Designing a Minibinder for a Phytochrome Sensor Protein

The most distinctive residue of this site is an arginine in a short loop, a positive charge just past the end of a helix that offers leucine, isoleucine and valine. A binder here meets two characters at once: grease, which suits nonpolar side chains, and charge, which suits the opposite charge. The target is a phytochrome sensor protein from unclassified Burkholderiales, and the sequence shown may be one domain of it. The binder is a minibinder of 89 residues. Structures and outcomes alike are computed, not measured: a change in binding here means a change in how well a structure prediction model rates that variant's interface.

Target sequence: MSEPQWNESDVARYLRETPGFFDRHAELLAELKISDPQRGAAVSLMERQAQLLRERNKALEAKLANLIRIGHDNDRLLRNLIDWTRNLVALRNRETMAVDAAHELERIFSIPMAAIRTWSVGDADAAMATAVEAARGLHAPLCGAEIDLRRFGWLDERWAAAKSAALVPLRVADGADAFGLIVLGSPEPARFDAAMGTAVLALIGELTSAALRPDA

Starting design: MTTLKLLEKEEYNGLILREYELTKKDGDDIEEYHVLAIIIKLPDDDDDDDYKYKLLIFARGDDGIFISRKTKAKNEEEIYEKIMSIPDF

The predicted pose of the binder on its target:
């Protein structure tokens, strides 16, 4: 065989790289017929191209809608974090800060139940002993439906309705002993699912730690 | 030309909030950003001794683009530089 071997990939590449081809061969474009598998009849190349573009446009629109939805969820979460942080700084009352910050977590993040407790490292009140032990073992927030909240005797009776919970340790720095604990609860088992990402809870812990940490 | 104007600041314990107006001019093009920086003061005995601050930076441009960034800084000059680098491309 004395001619170059043409395969479909080469033809497709040639046509993509040669935008003037159909300008020079306009009669070919009008005469080409391709199969329509749904009808068993030939359709013009232009009809098939329009069909393919509509199908691609639909796929792109679906992908765009999903990306927009993800962006809206992230925007709301970031605005909530900003609003909550502004409120932390505005509270300025160390005596009520833990109670007020927990209330703002409930309000701004729509968390059904939140509580924050702090203690002096190495000199915690006996009432805090279970919170100290729970926080000691945590290097990151812990979420789950099986977290036993009854060990925290300072939680009121509404916490009996919780079906999932999160524990967030408060530390002045990575590796330091915890000086506090955030406890979050929800009557919905999926709200604080054990497999959920904890990045926002970790940020809440860092911001709360910075606001509540003991004086140096 | 880039200018950064401090609009407001608040501080409580280890938290600093700063609000800025960031203006970038390139010929006739002017871009303005409203910037909120949430700054966490790191303690002296942190394992990351060179860094004194952790930054959460939020910026909104004239066209509504919302930019967020999480980073660290060694000093006030580096905080300034991190904010001046918005937007991050």
């Amino acid at each position: 065989m004395s001619e170059p071997q043409w395969n479909e990939s080469d033809v497709a590449r040639y046509l993509r790289e040669t935008p003037g081809f159909f300008d020079r061969h306009a009669e070919l474009l009008a005469e080409l017929k391709i199969s329509d598998p749904q009808r068993g009849a030939a359709v013009s190349l232009m009809e098939r191209q329009a069909q393919l573009l509509r199908e691609r446009n639909k796929a792109l629109e679906a992908k765009l809608a999903n990306l927009i939805r993800i962006g809206h969820d992230n925007d709301r979460l970031l605005r909530n974090l900003i609003d909550w942080t502004r409120n932390l700084v505005a509270l300025r009352n160390r005596e009520t800060m833990a109670v007020d910050a927990a209330h703002e977590l409930e309000r701004i993040f729509s968390i059904p139940m939140a509580a924050i407790r702090t203690w002096s490292v190495g000199d915690a009140d006996a009432a805090m002993a279970t919170a100290v032990e729970a926080a000691r073992g945590l290097h990151a927030p812990l979420c789950g439906a099986e977290i036993d909240l009854r060990r925290f005797g300072w939680l009121d009776e509404r916490w009996a309705a919780a079906k999932s919970a999160a524990l967030v340790p408060l530390r002045v720095a990575d590796g330091a002993d915890a000086f506090g604990l955030i406890v979050l609860g929800s009557p919905e088992p999926a709200r604080f699912d054990a497999a959920m990402g904890t990045a926002v809870l970790a940020l809440i812990g860092e911001l709360t730690s910075a606001a509540l940490r003991p004086d140096a | 030309m880039t200018t950064l104007k401090l609009l407001e600041k608040e501080e409580y314990n280890g938290l600093i909030l700063r609000e800025y107006e960031l203006t970038k001019k390139d010929g006739d093009d002017i871009e303005e950003y409203h910037v909120l920086a949430i700054i966490i003061k790191l303690p002296d005995d942190d394992d990351d001794d060179d860094y004194k601050y952790k930054l959460l930076i939020f910026a909104r441009g004239d066209d509504g683009i919302f930019i967020s960034r999480k980073t660290k800084a060694k000093n006030e000059e580096e905080i300034y530089e991190k904010i001046m680098s918005i937007p991050d491309f």

The arginine is the target's Arg92. In the starting model, strand 1 of the binder meets it with a salt bridge from Glu10, a backbone hydrogen bond from Glu11 and side-chain contact from Tyr12. Asn13 and Gly14 follow in a loop beside target residues 210 to 213. Strand 2 lies along the helix, and strands 3, 4 and 5 extend the contact to the target's Leu78, Ile82, Leu203 and Glu206. Each step tries one or two edits on the best design so far, and edits are carried forward only if the result scores above it.

The first step makes two edits on strand 2: leucine 15 to glycine and leucine 17 to isoleucine. Leu15 covers the target's Val89, Leu207, Ala210 and Ala211, while Leu17 lies against Thr85, Arg86 and Val89. The pair is predicted to be very harmful, so the starting design remains the best design so far. The model places neither new residue confidently, which leaves no new contacts to read. Glycine has no side chain to cover a greasy surface, a probable part of the loss, but the two edits cannot be separated.

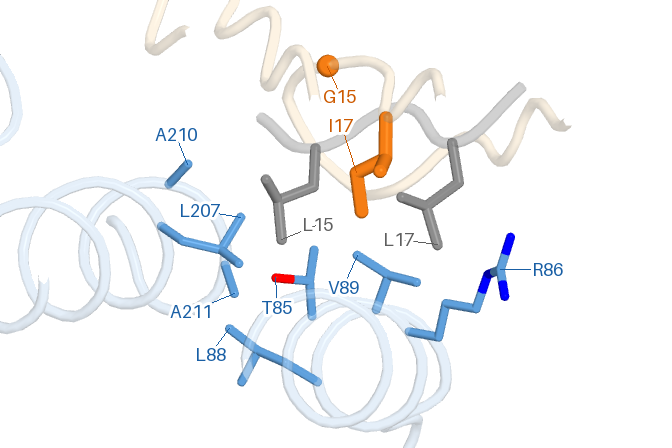
Leucine 15 to glycine and leucine 17 to isoleucine, with the old side chains in gray, the new ones in orange and target residues, including Val89 and Ala210, in blue. The close-ups each come from a single predicted structure, whose polar contacts are dashed; a bond that most other predictions lack is treated as absent in the text.

Next come glutamate 11 to arginine, on strand 1, and leucine 56 to threonine, on strand 4. Glu11 bonds to the target's Arg92 through its backbone, and Leu56 rests on Leu203. Together the edits are predicted to be harmless, with no real change, and neither is carried forward. Arg11 keeps the backbone bond, while Thr56 all but loses Leu203. Elsewhere, Leu15 reaches Thr85 and Phe58 reaches Leu78, gains that may offset the loss.

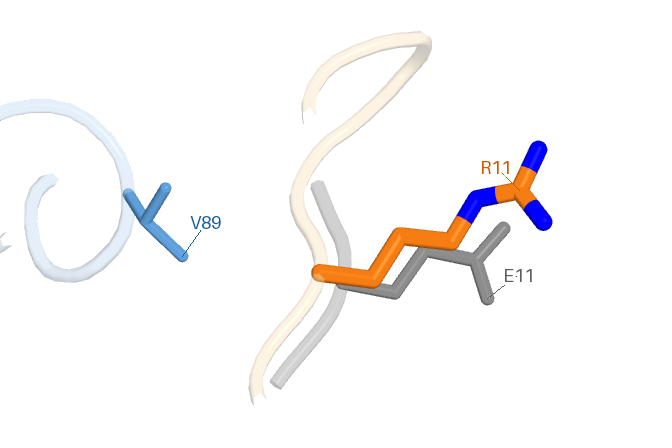
Glutamate 11 to arginine, near the target's Val89.

In the loop after strand 1, the edit is glycine 14 to aspartate. Gly14 shares a backbone-to-backbone hydrogen bond with the target's Ala210. This edit is expected to hurt, and glycine stays. Asp14 keeps that bond, touches Ala210 and Arg213, and even forms a salt bridge with Arg213; Phe58 also gains Leu78. The contacts therefore do not explain the result. One possibility is that a side chain of any size is a burden at this spot.

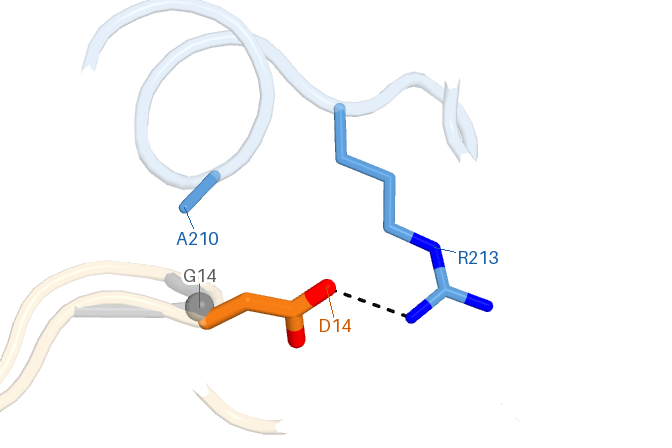
Glycine 14 to aspartate, beside the target's Ala210 and Arg213.

The following step returns to strand 1 with glutamate 11 to serine. As before, Glu11 offers Arg92 a hydrogen bond from its backbone. The variant scores level with the best design so far, and the edit is not kept. Ser11 makes the same backbone bond. The likely reason is that the side chain, whether negative, positive or small, contributes little here.

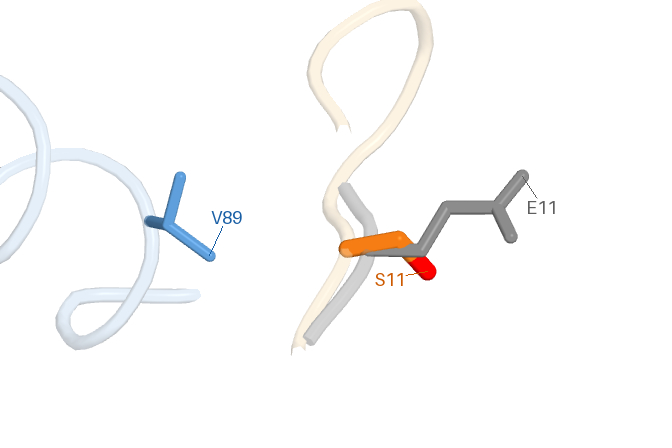
Glutamate 11 to serine, near the target's Val89.

On strand 3, the edit is leucine 36 to threonine. Leu36 sits against the target's Ile82. The variant scores above the best design so far, so threonine 36 is carried forward. Thr36 still touches Ile82, and now Ile38 and Phe66 touch it too, while Phe58 gains Leu78. Leu17 gives up Thr85 and Val89 in exchange. Threonine is smaller than leucine, which may let its neighbors share Ile82.

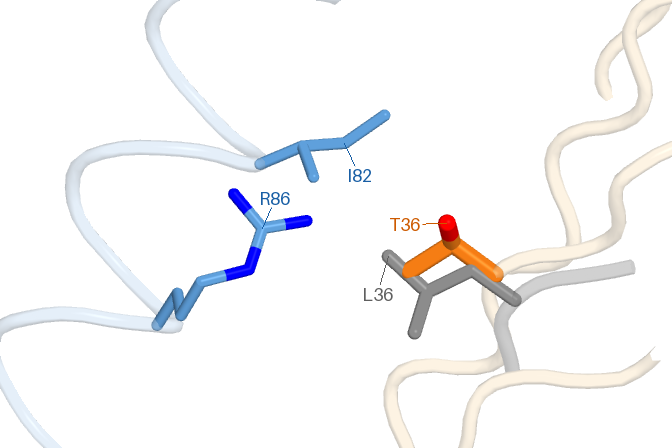
Leucine 36 to threonine, beside the target's Ile82 and Arg86.

With Thr36 in place, the next edit is phenylalanine 66 to arginine, on strand 5. Phe66 lies against the target's Leu78 and Ile82. The change is predicted to be harmless, and phenylalanine stays. Arg66 settles on no target residue, but its neighbor Ile65 picks up contact with Asp75 and Leu78 and a backbone hydrogen bond to Asp75. Those new contacts may make up for the lost aromatic ring.

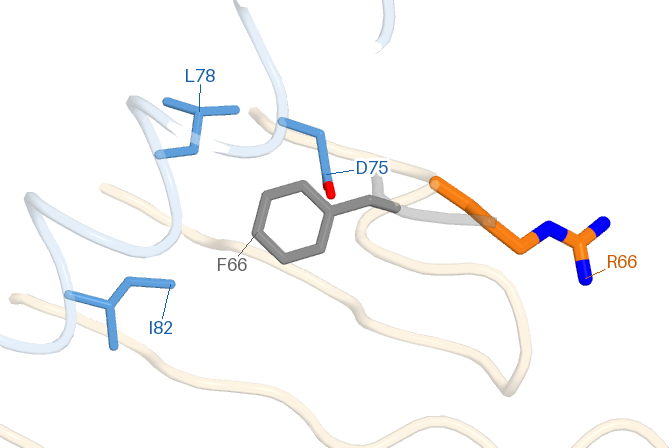
Phenylalanine 66 to arginine, near the target's Asp75, Leu78 and Ile82.

Strand 4 is next, with phenylalanine 58 to histidine. Phe58 covers the target's Leu78 and Ile82. The score hardly moves, and the edit is dropped. His58 keeps both contacts and adds a hydrogen bond to Asp75, while Phe66 trades Ile82 for Gly71. Histidine is also a flat ring, but a polar one, so it can plausibly serve both the grease and the aspartate.

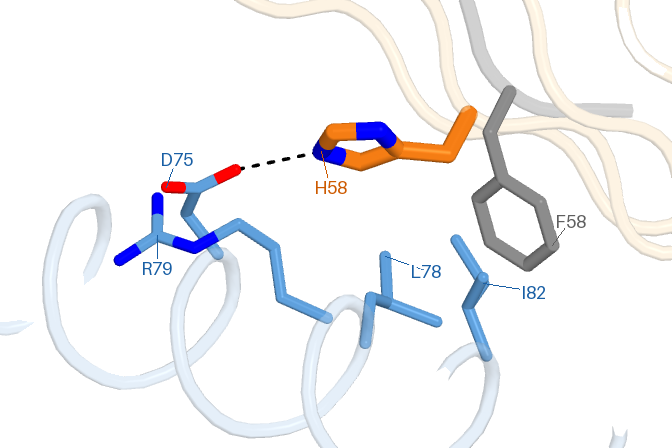
Phenylalanine 58 to histidine, beside the target's Asp75, Leu78 and Ile82.

Two edits follow: asparagine 13 to glutamine, in the loop, and threonine 36 to arginine, on strand 3. Asn13 touches the target's Ala211 and hydrogen bonds with its side chain to the backbone of Ala211 and Arg213; Thr36 touches Ile82. The pair scores far below the best design so far, and neither edit is kept. Gln13 still touches Ala211 but loses both bonds. Arg36 reaches Ile82 but lies close to Arg86, and like charges repel. Either change may contribute, and this step does not say which dominates.

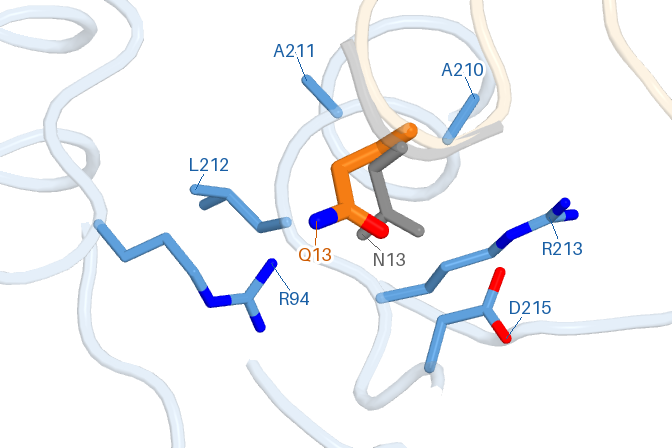
Asparagine 13 to glutamine, near the target's Ala211 and Arg213.

Now the salt bridge to Arg92 is tested, with glutamate 10 to asparagine on strand 1. Besides that bridge, Glu10 touches the target's Val89. The edit is predicted to be harmless and is not carried forward. Asn10 keeps Val89 but loses the bridge, and Glu11 and Tyr12 also let go of Arg92. Leu15 gains Leu88 and Leu17 regains Val89, so added greasy contact may compensate.

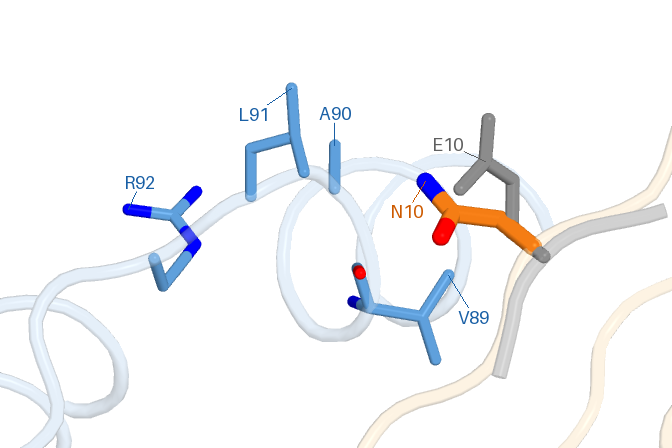
Glutamate 10 to asparagine, beside the target's Val89 and Arg92.

The same position changes again, glutamate 10 to serine, together with lysine 54 to methionine on strand 4. Glu10 holds Arg92 and touches Val89; Lys54 forms a salt bridge with the target's Glu206. The pair leaves the score about where it was, and both edits are set aside. Ser10 and Met54 have little contact left, and the Glu11 backbone bond is gone. Lys70, however, forms a salt bridge with Glu206, probably standing in for Lys54.

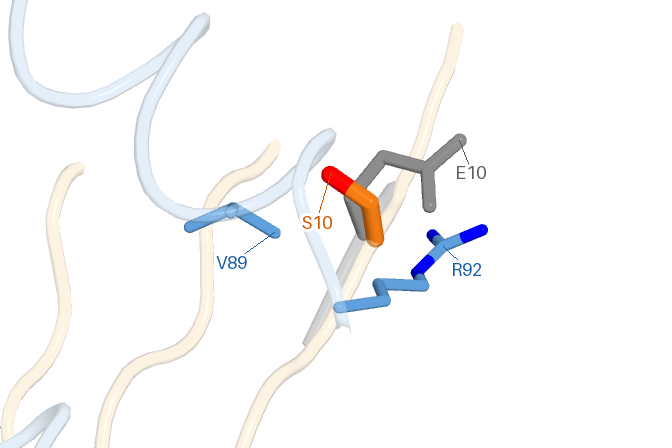
Glutamate 10 to serine, near the target's Val89 and Arg92.

The next pair is leucine 17 to methionine, on strand 2, and arginine 60 to glutamate, on strand 4. Leu17 now touches only the target's Arg86, and Arg60 lies near Arg79, a like charge. Together the edits are expected to help, and both are carried forward with Thr36. Met17 spans Ile82, Thr85 and Arg86, and Glu60 forms a salt bridge with Arg79. Lys70 also pairs with Glu206, though Glu11 loses its bond to Arg92. Replacing repulsion with attraction at Arg79 is a likely benefit, but the step does not divide the credit.

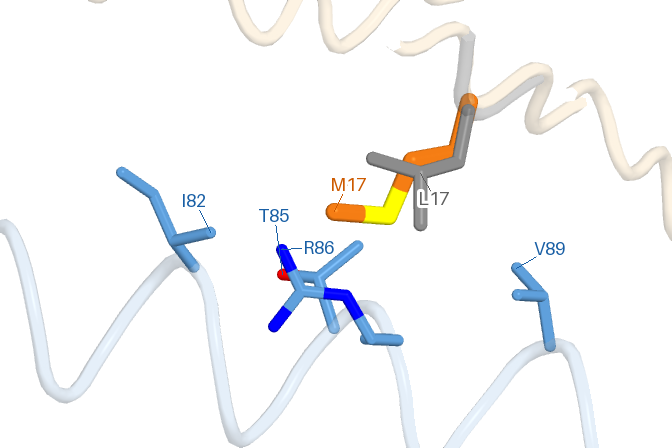
Leucine 17 to methionine, beside the target's Ile82, Thr85 and Arg86.

Glycine 14 to alanine, in the loop, is then paired with phenylalanine 58 to tryptophan, on strand 4. Gly14 has its backbone bond to the target's Ala210, and Phe58 covers Leu78 and Ile82. The pair scores below the best design so far and is not kept. Ala14 retains the bond and touches Ala210 and Arg213; Trp58 keeps both of its contacts. Nothing visible is lost, so the contacts do not explain the drop. Added bulk at either position is a possible cause.

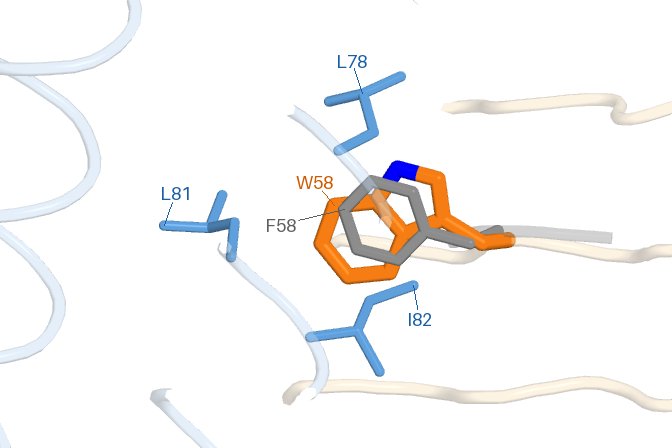
Phenylalanine 58 to tryptophan, near the target's Leu78 and Ile82.

Another pair reduces two aromatic residues: tyrosine 12 to valine, on strand 1, and phenylalanine 58 to isoleucine, on strand 4. Tyr12 spans the target's Val89, Arg92, Met97 and Ala211, while Phe58 covers Leu78 and Ile82. The result is level with the best design so far, and neither edit is carried forward. Val12 keeps Val89 and Ala211, and Ile58 keeps both its contacts. Asn13 loses its bond to Arg213, and Lys70 its bridge to Glu206. The surviving greasy contacts may be enough.

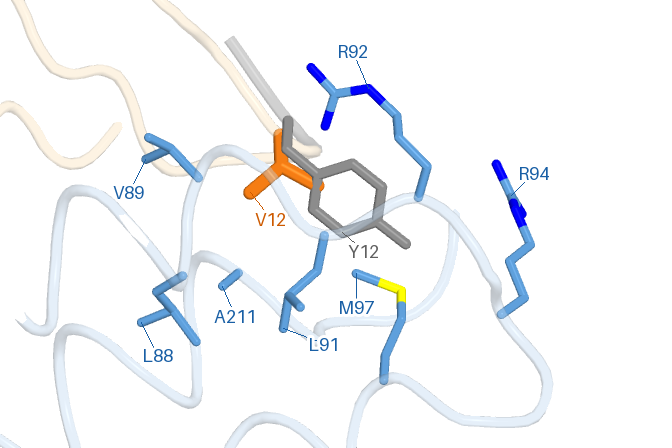
Tyrosine 12 to valine, beside the target's Val89, Arg92, Met97 and Ala211.

The next step joins glutamate 19 to lysine, on strand 2, with phenylalanine 66 to tyrosine, on strand 5. Glu19 forms a salt bridge with the target's Arg86, and Phe66 now touches Asp75, Leu78, Arg79 and Ile82. The pair is predicted to be harmful, so both original residues stay. Neither Lys19 nor Tyr66 holds a steady contact, and Lys70 loses Glu206, though Glu11 regains its bond to Arg92. Putting a positive charge where a negative one paired with Arg86 is a plausible cause, but the edits are not separated.

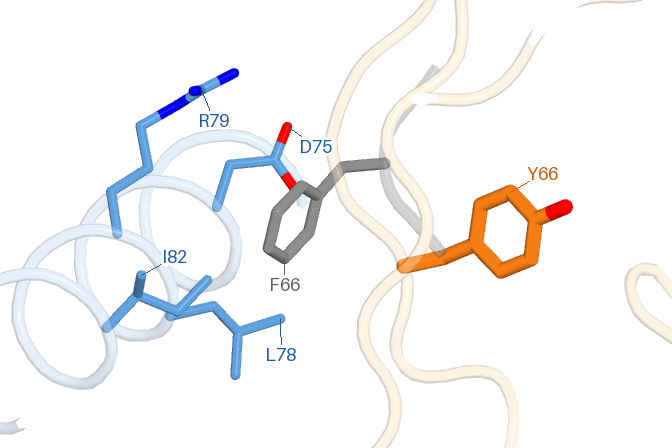
Phenylalanine 66 to tyrosine, near the target's Asp75, Leu78, Arg79 and Ile82.

Strand 1 and strand 2 change together in glutamate 10 to aspartate and leucine 15 to tryptophan. Glu10 touches the target's Val89 and bridges to Arg92; Leu15 covers Thr85, Val89 and Ala210. The pair is expected to hurt and is not kept. Asp10 preserves both contacts. Trp15 touches more of the target, including Leu88 and Leu207, but Tyr12 loses Val89, Met17 loses Ile82 and Ile40 loses Ala210. The large ring may be displacing its neighbors.

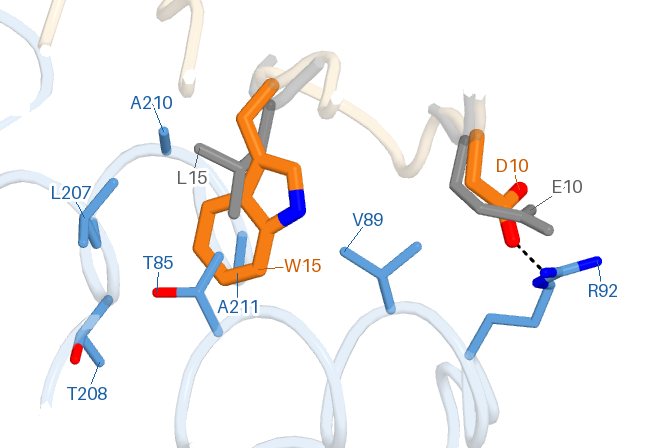
Leucine 15 to tryptophan and glutamate 10 to aspartate, beside the target's Val89, Arg92 and Ala210.

Tyrosine 12 to valine now returns alone. Tyr12 still touches the target's Val89, Arg92, Met97 and Ala211. By itself the edit is predicted to be harmless, and tyrosine remains. Val12 again keeps Val89 and Ala211 but gives up Arg92 and Met97. Asn13 loses its bond to Arg213 and Met17 loses Ile82, while Leu15 gains Leu88. The part of the contact that valine keeps is nonpolar, which probably suits it.

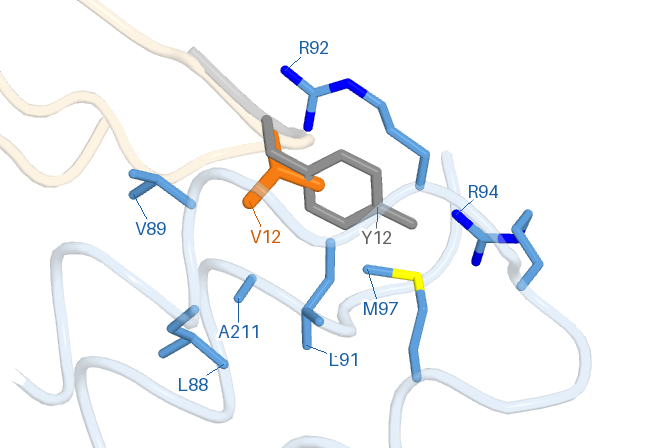
Tyrosine 12 to valine as a single edit, near the target's Val89, Arg92 and Met97.

Glutamate 10 to isoleucine, on strand 1, comes with proline 43 to methionine, in a loop. Glu10 has Val89 and its bridge to Arg92; Pro43 touches the target's Val172. The score stays essentially unchanged, and neither edit is adopted. Ile10 touches Val89, Ala90 and Arg92 without a salt bridge, Met43 moves to Arg213, and Asn13 adds a bond to the backbone of Ala210. Greasy contact may be replacing the lost charge pair.

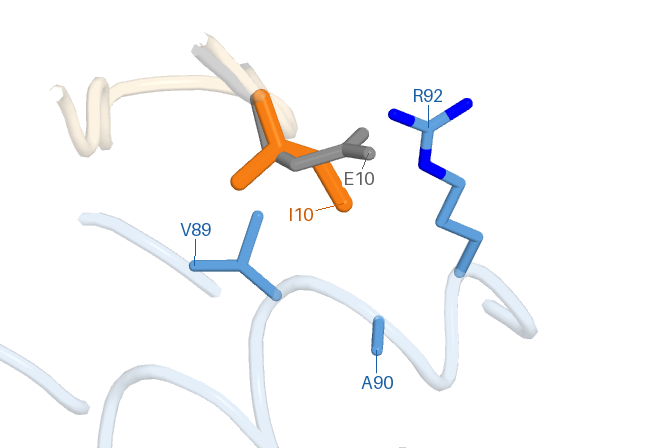
Glutamate 10 to isoleucine, beside the target's Val89, Ala90 and Arg92.

The loop and strand 3 are edited together: asparagine 13 to aspartate and isoleucine 40 to leucine. Asn13 touches the target's Ala211 and bonds to the backbone of Ala211 and Arg213, while Ile40 covers Glu206, Leu207 and Ala210. The pair scores below the best design so far and is not carried forward. Asp13 gains a salt bridge with Arg94 but loses its earlier contacts, and Gly14 loses its bond to Ala210. Leu40 touches the same residues as before. The lost bonds probably outweigh the new charge pair, though Leu40 is not cleared.

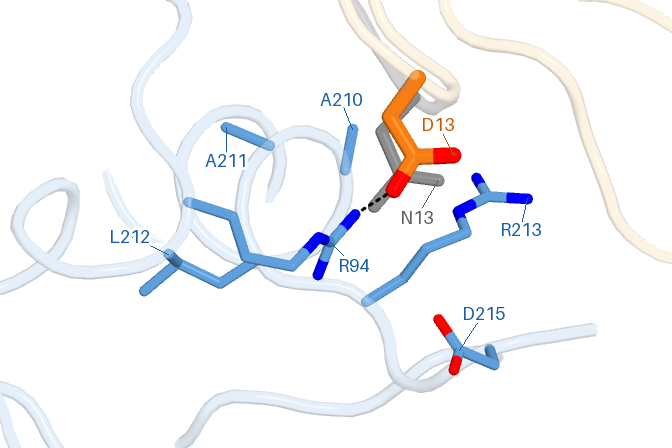
Asparagine 13 to aspartate, near the target's Arg94, Ala211 and Arg213.

The overall best is therefore the design carrying leucine 36 to threonine, leucine 17 to methionine and arginine 60 to glutamate. It is predicted to bind better than the starting design, and the model is confident in its interface.

Final design: MTTLKLLEKEEYNGLIMREYELTKKDGDDIEEYHVTAIIIKLPDDDDDDDYKYKLLIFAEGDDGIFISRKTKAKNEEEIYEKIMSIPDF

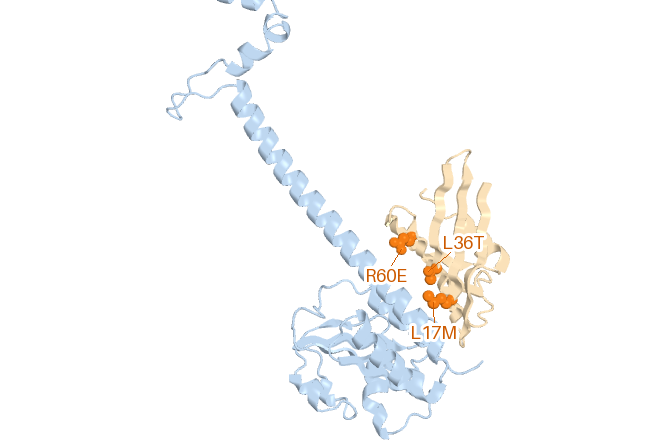
The whole final complex, with the target in pale blue, the binder in pale orange and the side chains that differ from the start as orange spheres.

What this target wants, as far as the predictions go, is a well-fitted greasy center with matched charges around it. At position 36 they favor a small threonine beside Ile82, the one gain traced to a single edit. Position 15 favors leucine: glycine and tryptophan both came in harmful pairs. Position 17 seems to suit methionine, which arrived with Glu60, so the credit is shared. Glu60 and Glu19 offer negative charge to Arg79 and Arg86. In the loop, the predictions favor glycine at 14, where aspartate alone hurt, and asparagine at 13, whose replacements appeared only in losing pairs.

Other positions are more forgiving. Arg92, striking as it is, does not seem to need its salt bridge: asparagine at 10 was harmless alone, as were serine and isoleucine in pairs. Position 11 accepts varied side chains, and valine serves at 12. Position 58 tolerates histidine, and position 66 tolerated arginine before Met17 and Glu60 were added. The predictions advise against placing positive charge near Arg86, adding a side chain at 14, or stripping or overfilling position 15. They also warn that a new contact, even a salt bridge, does not guarantee a better design.